A tryptophan sits in the middle of a helical patch on the DUF6455 domain-containing protein from Roseobacteraceae, with a phenylalanine beside it and several arginines around it. This patch was the target for a 91-residue minibinder. Every structure and binding outcome here was computed, not measured.

Target sequence: MAHDLRDSARHFWMTRSVARVMGLNLSNEMRRGRLEPDGYARMVASCQGCALVEACQSWLGDQTDVSAAPPPGCRIGAQLGRLKRLH

Starting binder: QTIYEKDLKNFKKFLKALEKISKKYKGAILFVFEPEGDIVVIYPDGSLSAYPIESFEKVLKKLSKYDTKIFKQNDDGDFEEISVEELYKLN

Predicted structure:
């Protein structure tokens, strides 16, 4: 459990990548008070439990423009959608 | 395309740095990412948390009980160790 650092790092990065493709800058969301630091950590943890890593990477690679929706089956998609609606 | 390609390149550099540093160093590690201004903390127990750069003082306070190393991403995407004083200059 304490030794899944590589996996944690991958899911941290993927959380940011999905958000960026949806037009969200998670650091800015935290700066503006729309996302708390604990909320960010919880999104990363939710992503760590996700079995769809390869599908998510494929989805990211297919996006040529800002996406209105998260990848299919994304466990943090509702959270990202909520942040997108607050804009 | 462009977003993902650049992002993937920087991820590979982060992962390489993380693996190299964590192999040699057992204290807390703080990474600073450009241009977004994110910071990531790896605690000695291996847990990871992320914060905006503006929270760096609160993060340093949390880390005061650990030996801590700080790394900043340079223009090439590689990581270079910086001091606490240098971290303050970034803000």
């Amino acid at each position: 459990m304490a030794h899944d650092l590589r996996d944690s790092a991958r899911h941290f990065w993927m959380t940011r990548s999905v958000a960026r493709v949806m037009g969200l800058n998670l650091s800015n969301e935290m700066r503006r008070g729309r996302l708390e630091p604990d909320g960010y950590a919880r999104m990363v943890a939710s992503c760590q439990g996700c079995a769809l890593v390869e599908a998510c990477q494929s989805w990211l690679g297919d996006q040529t423009d800002v996406s209105a929706a998260p990848p299919p089956g994304c466990r943090i998609g509702a959270q990202l959608g909520r942040l997108k609606r607050l804009h | 395309q462009t977003i993902y390609e650049k992002d993937l390149k920087n991820f590979k550099k982060f992962l390489k740095a993380l693996e190299k540093i964590s192999k040699k160093y057992k204290g807390a590690i703080l990474f600073v990412f450009e241009p977004e201004g994110d910071i990531v903390v790896i605690y000695p127990d291996g847990s990871l948390s992320a914060y905006p750069i503006e929270s760096f003082e609160k993060v340093l306070k949390k880390l005061s009980k650990y030996d801590t190393k700080i790394f900043k991403q340079n223009d090439d995407g590689d990581f270079e160790e910086i001091s606490v004083e240098e971290l303050y200059k970034l803000n």

The binder laid its first helix across target W13, covered target F12 with its sheet, and met the arginines with acidic side chains. Each variant was built on the best design so far, the baseline, and compared with it.

The Y4I and D45F variant was predicted to keep the baseline's affinity. In the binder's helix, isoleucine still touched target L60 but lost the tyrosine's reach to G61. Loop position 45 made no lasting contact either way, and neither substitution was kept.

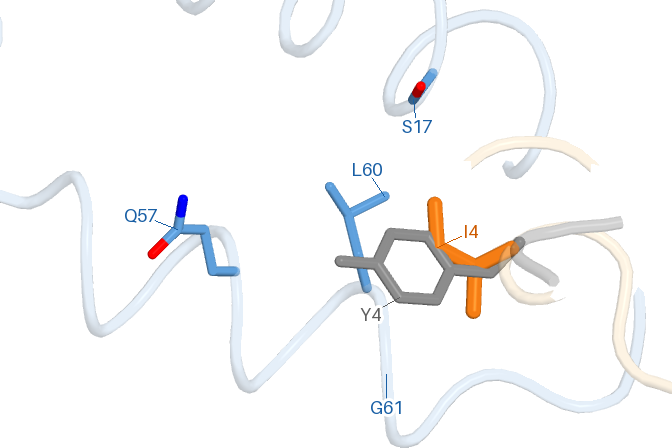
Binder Y4I near target L60 and G61, with the old side chain gray, the new one orange and target residues blue. Only one of the repeated predictions is pictured each time, with dashes for its possible hydrogen bonds; the discussion ignores those that don't recur across predictions.

E36D with A50I had no clear effect on modelled binding and was set aside. The shorter loop acid kept its salt bridges to target R16 and R20 and added hydrogen bonds to N25 and R31, without evident benefit. On the third strand, isoleucine met target F12 and Y40 just as alanine had.

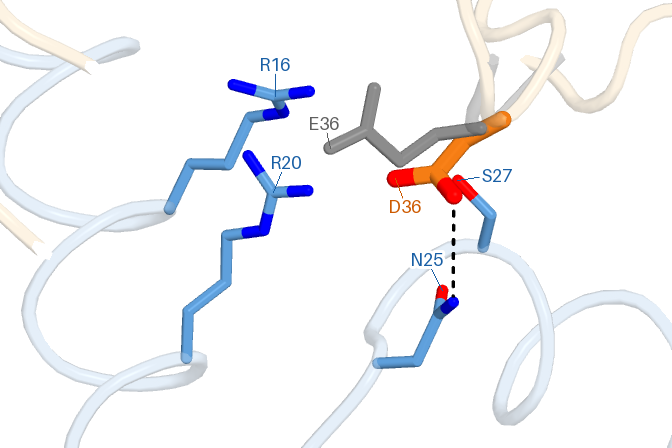
Binder E36D near target R16, R20, N25 and S27.

Swapping in L15Y and S49Q gave a stronger predicted binder, which became the baseline. The helix tyrosine preserved leucine's packing against target R6 and added a hydrogen bond to it. On the third strand, glutamine reached the backbone of target P37, where serine had found no steady partner. Either new hydrogen bond may have helped, as may one that appeared between the backbones of binder D45 and target H3.

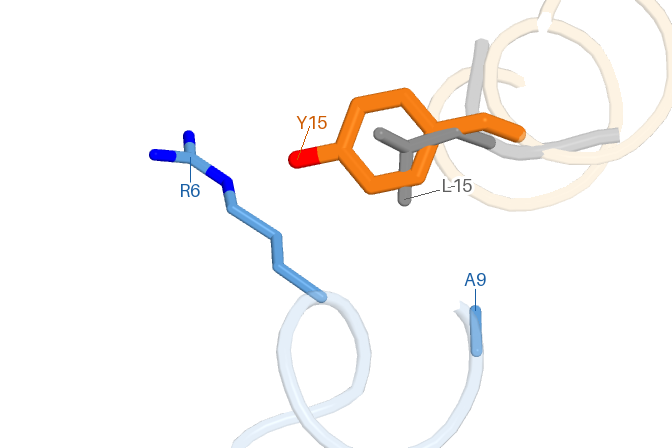
Binder L15Y beside target R6 and A9.

A28P, E36D and E54D together were computed to be neutral, so the baseline stayed. The first-strand proline made no stable target contact. Both shortened loop acids held their salt bridges, D36 to target R16 and R20 and D54 to target R31, probably because flexible arginines can adjust their reach.

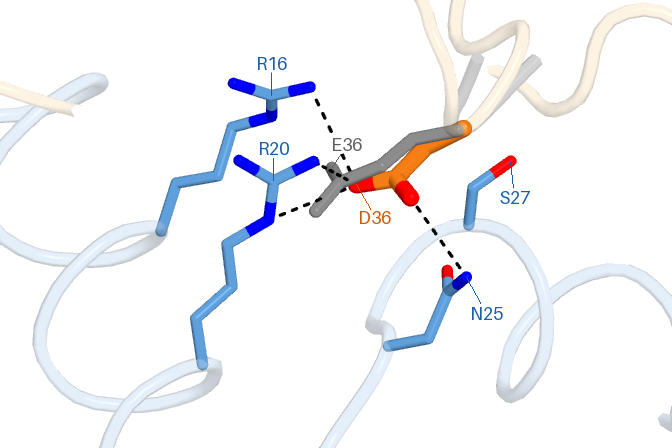
Binder E36D among target R16, R20, N25 and S27.

When N10D, E36D and L48I went in, predicted affinity held and the baseline was unchanged. Helix position 10 still lay against target W13, and position 36 kept its arginines. On the third strand, I48 added target A9 to leucine's contacts with S8 and F12, but binder F14 lost A9, suggesting a trade.

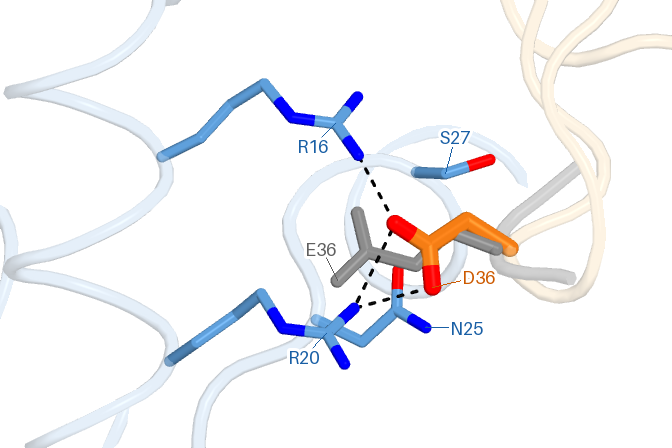
Binder E36D with target R16, R20, N25 and S27.

I'd call D45T with Q49Y neutral for predicted binding, and it was not carried forward. The loop threonine lost the backbone bond to target H3. The tyrosine exchanged glutamine's bond to target P37 for packing against A41, which may have offset those losses.

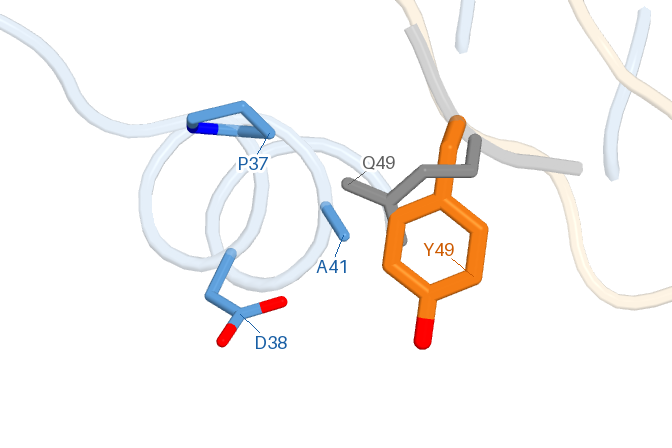
Binder Q49Y near target P37, D38 and A41.

The F11E, E36D and L48I variant was predicted to lose affinity and was dropped. In the helix, F11 had rested against target R10 and W13, while glutamate kept only W13 and formed no salt bridge. The other two substitutions retained their partners and had been tolerated earlier, making the missing aromatic ring the likeliest cause.

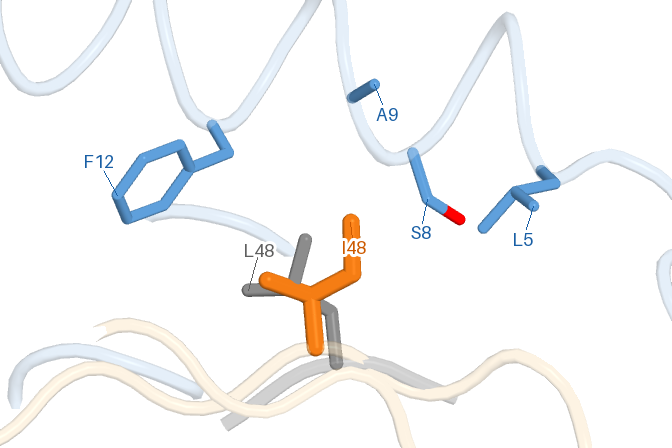
Binder L48I near target L5, S8, A9 and F12.

Y4E, D7P and E54K greatly weakened modelled binding and were discarded. No reliable bound arrangement emerged, so only the old contacts offered clues. Binder Y4 had covered target L60 and G61, D7 had engaged target W13, S17 and R20, and E54 had paired with target R31. Proline can disrupt a helix and lysine would repel arginine, but the effects could not be separated.

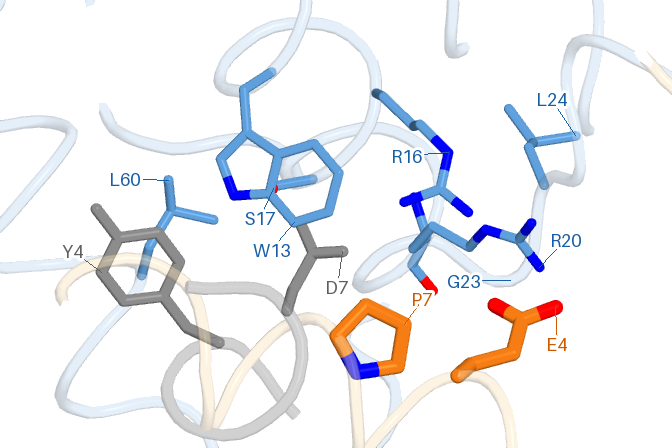
Binder D7P and Y4E with target W13, S17, R20 and L60.

Swapping in D7L, S22K and E36D left a weaker predicted binder, so the baseline stood. Leucine kept the backbone hydrogen bond with target W13 but could not reproduce aspartate's bond to S17 or salt bridge to R20. That loss plausibly outweighed new packing between helix residue K22 and target L5, since binder D36 kept its salt bridges.

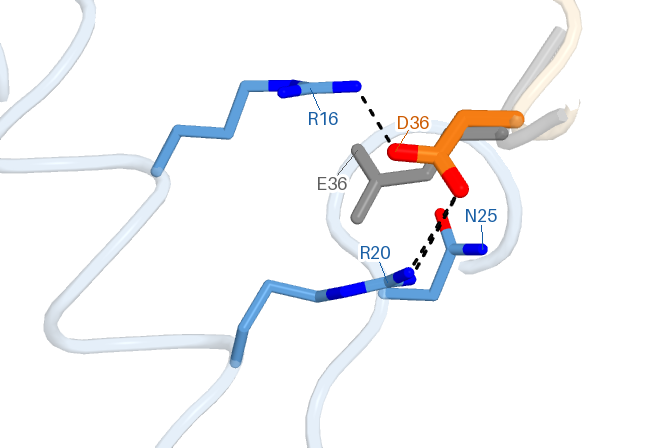
Binder E36D beside target R16, R20 and N25.

F14I, L48T and Q49G were unfavorable for computed binding and were not kept. In the helix, I14 retained target W13 but lost A9. On the third strand, T48 lost target F12 and G49 lost the bond to target P37. The smaller side chains probably left this surface less well covered.

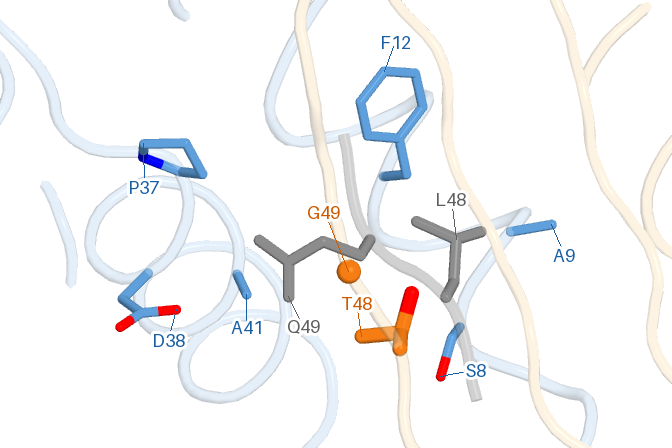
Binder L48T and Q49G near target S8, F12 and P37.

When L18I and E54A went in, predicted affinity fell, and both were dropped. Helix position 18 still touched target L5, but alanine gave up glutamate's packing and salt bridge with target R31. The lost charge pair was the simpler explanation, though isoleucine also suits helices less well than leucine.

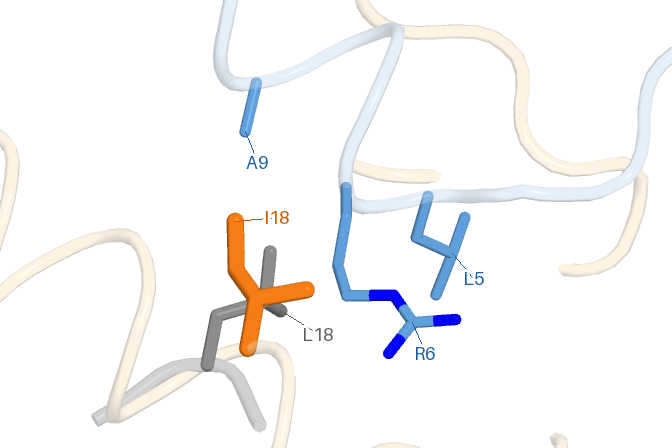
Binder L18I near target L5, R6 and A9.

I'd call N10D, D38E and A50P a predicted winner, and this variant became the baseline. On the second strand, the longer E38 kept the salt bridge to target R16 while touching F12 and hydrogen bonding to S27 and Y40. Binder P50 spread across target F12, Y40 and A41, where the baseline's alanine touched only Y40. Binder D10 simply stayed against target W13, so a fuller fit along the sheet seemed the likely source of the gain.

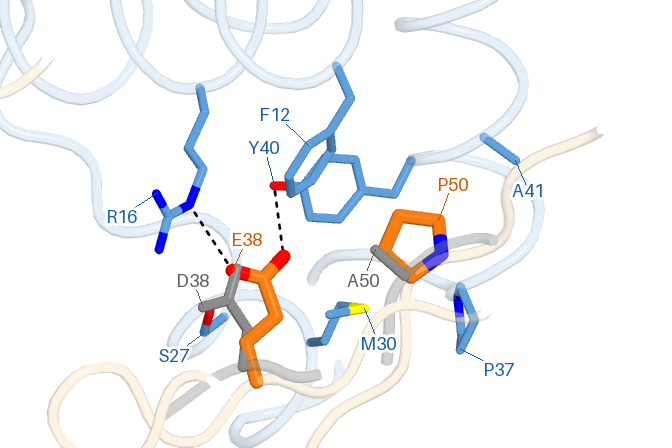
Binder D38E and A50P among target F12, R16, S27, Y40 and A41.

L18F with G46M weakened predicted binding and was set aside. The helix phenylalanine reached beyond target L5 to R6 and A9. On the third strand, methionine touched target L5 but lost glycine's backbone hydrogen bond to S8. The lost bond or crowding near target L5 may have outweighed the extra packing.

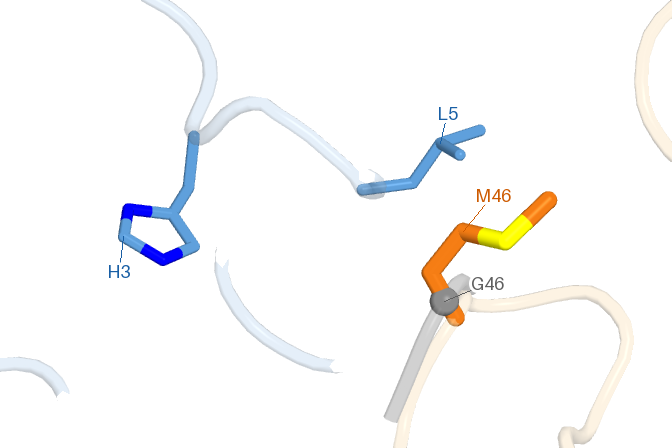
Binder G46M near target H3 and L5.

D10V, E36Q and P52M were favorable for modelled binding and formed the new baseline. Valine offered target W13 a nonpolar neighbor in place of an acid, and third-strand M52 extended proline's contact with target M30 to R31. Binder Q36 surrendered its salt bridges and only grazed the target, while binder D7 picked up a bridge to target R16. Better packing and rearranged charge pairing could both have contributed.

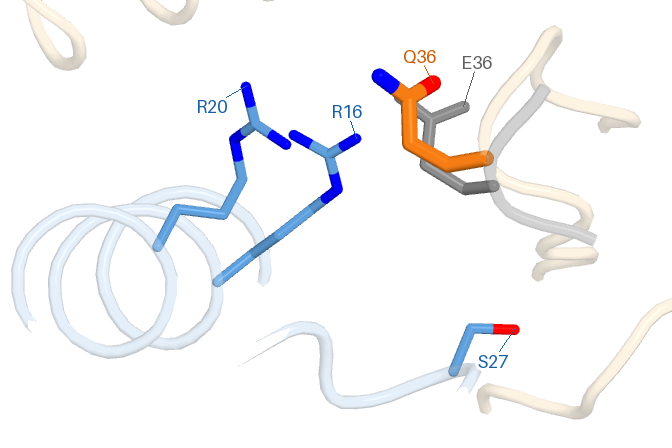
Binder E36Q near target R16, R20 and S27.

When D7I, V10A and I42R went in, predicted affinity fell steeply, and the baseline stayed. The complex could not be modelled with confidence. Isoleucine could not supply aspartate's polar links to target R16, S17 and R20, and alanine offered target W13 less surface. Arginine also put a charge on the second strand near target L5, so any of the three may have hurt.

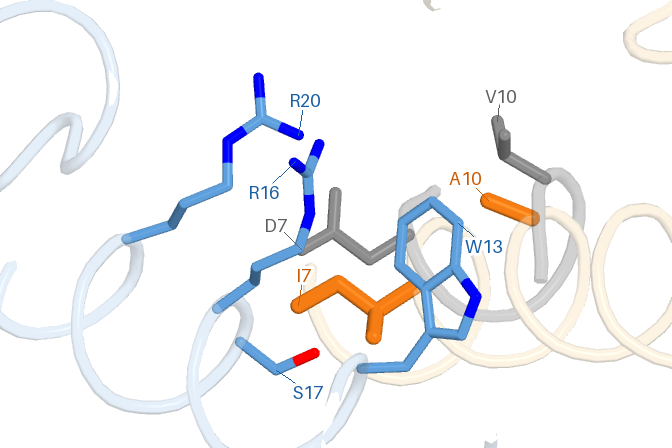
Binder D7I and V10A with target W13, R16, S17 and R20.

I'd call F11Y, F14E and V40I a heavy loser for predicted binding, and it was discarded. Binder Y11 still met target R10 and W13, and second-strand I40 still met target F12. Binder E14 gained a hydrogen bond to target W13 but lost A9, while binder D7 and V10 lost contacts with that tryptophan. A charge within the aromatic cluster was the most plausible culprit.

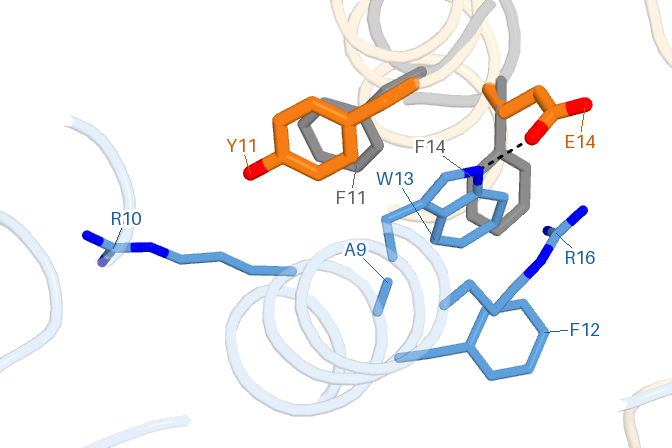
Binder F11Y and F14E near target A9, R10, F12 and W13.

The best design carried N10V, L15Y, E36Q, D38E, S49Q, A50P and P52M. It was predicted to bind far better than the start, with a confidently modelled interface.

Final binder: QTIYEKDLKVFKKFYKALEKISKKYKGAILFVFEPQGEIVVIYPDGSLQPYMIESFEKVLKKLSKYDTKIFKQNDDGDFEEISVEELYKLN

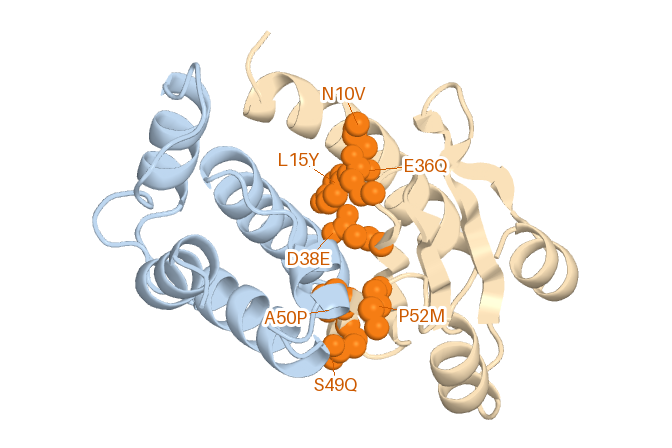
The final complex, with the target pale blue, the binder pale orange and side chains that differ from the start as orange spheres.

The predictions favored a nonpolar center: binder F11, F14, F33 and V10 around target W13, and binder V40, L48 and P50 over target F12. Around it they favored well-placed acids, with binder D7 serving target R16, S17 and R20, binder E38 reaching target R16 and Y40, and an acid at binder position 54 facing target R31. The charge at binder position 36 appeared dispensable. At the edges, improved variants carried hydrogen-bonding side chains at binder positions 15 and 49 and a longer nonpolar one at 52.

Because substitutions came in groups, these individual preferences remain inferences. On that evidence, the predictions argued against replacing binder D7, putting acids at 11 or 14, shrinking the side chains over the nonpolar patch, removing the acid at 54, or adding bulk at both 18 and 46.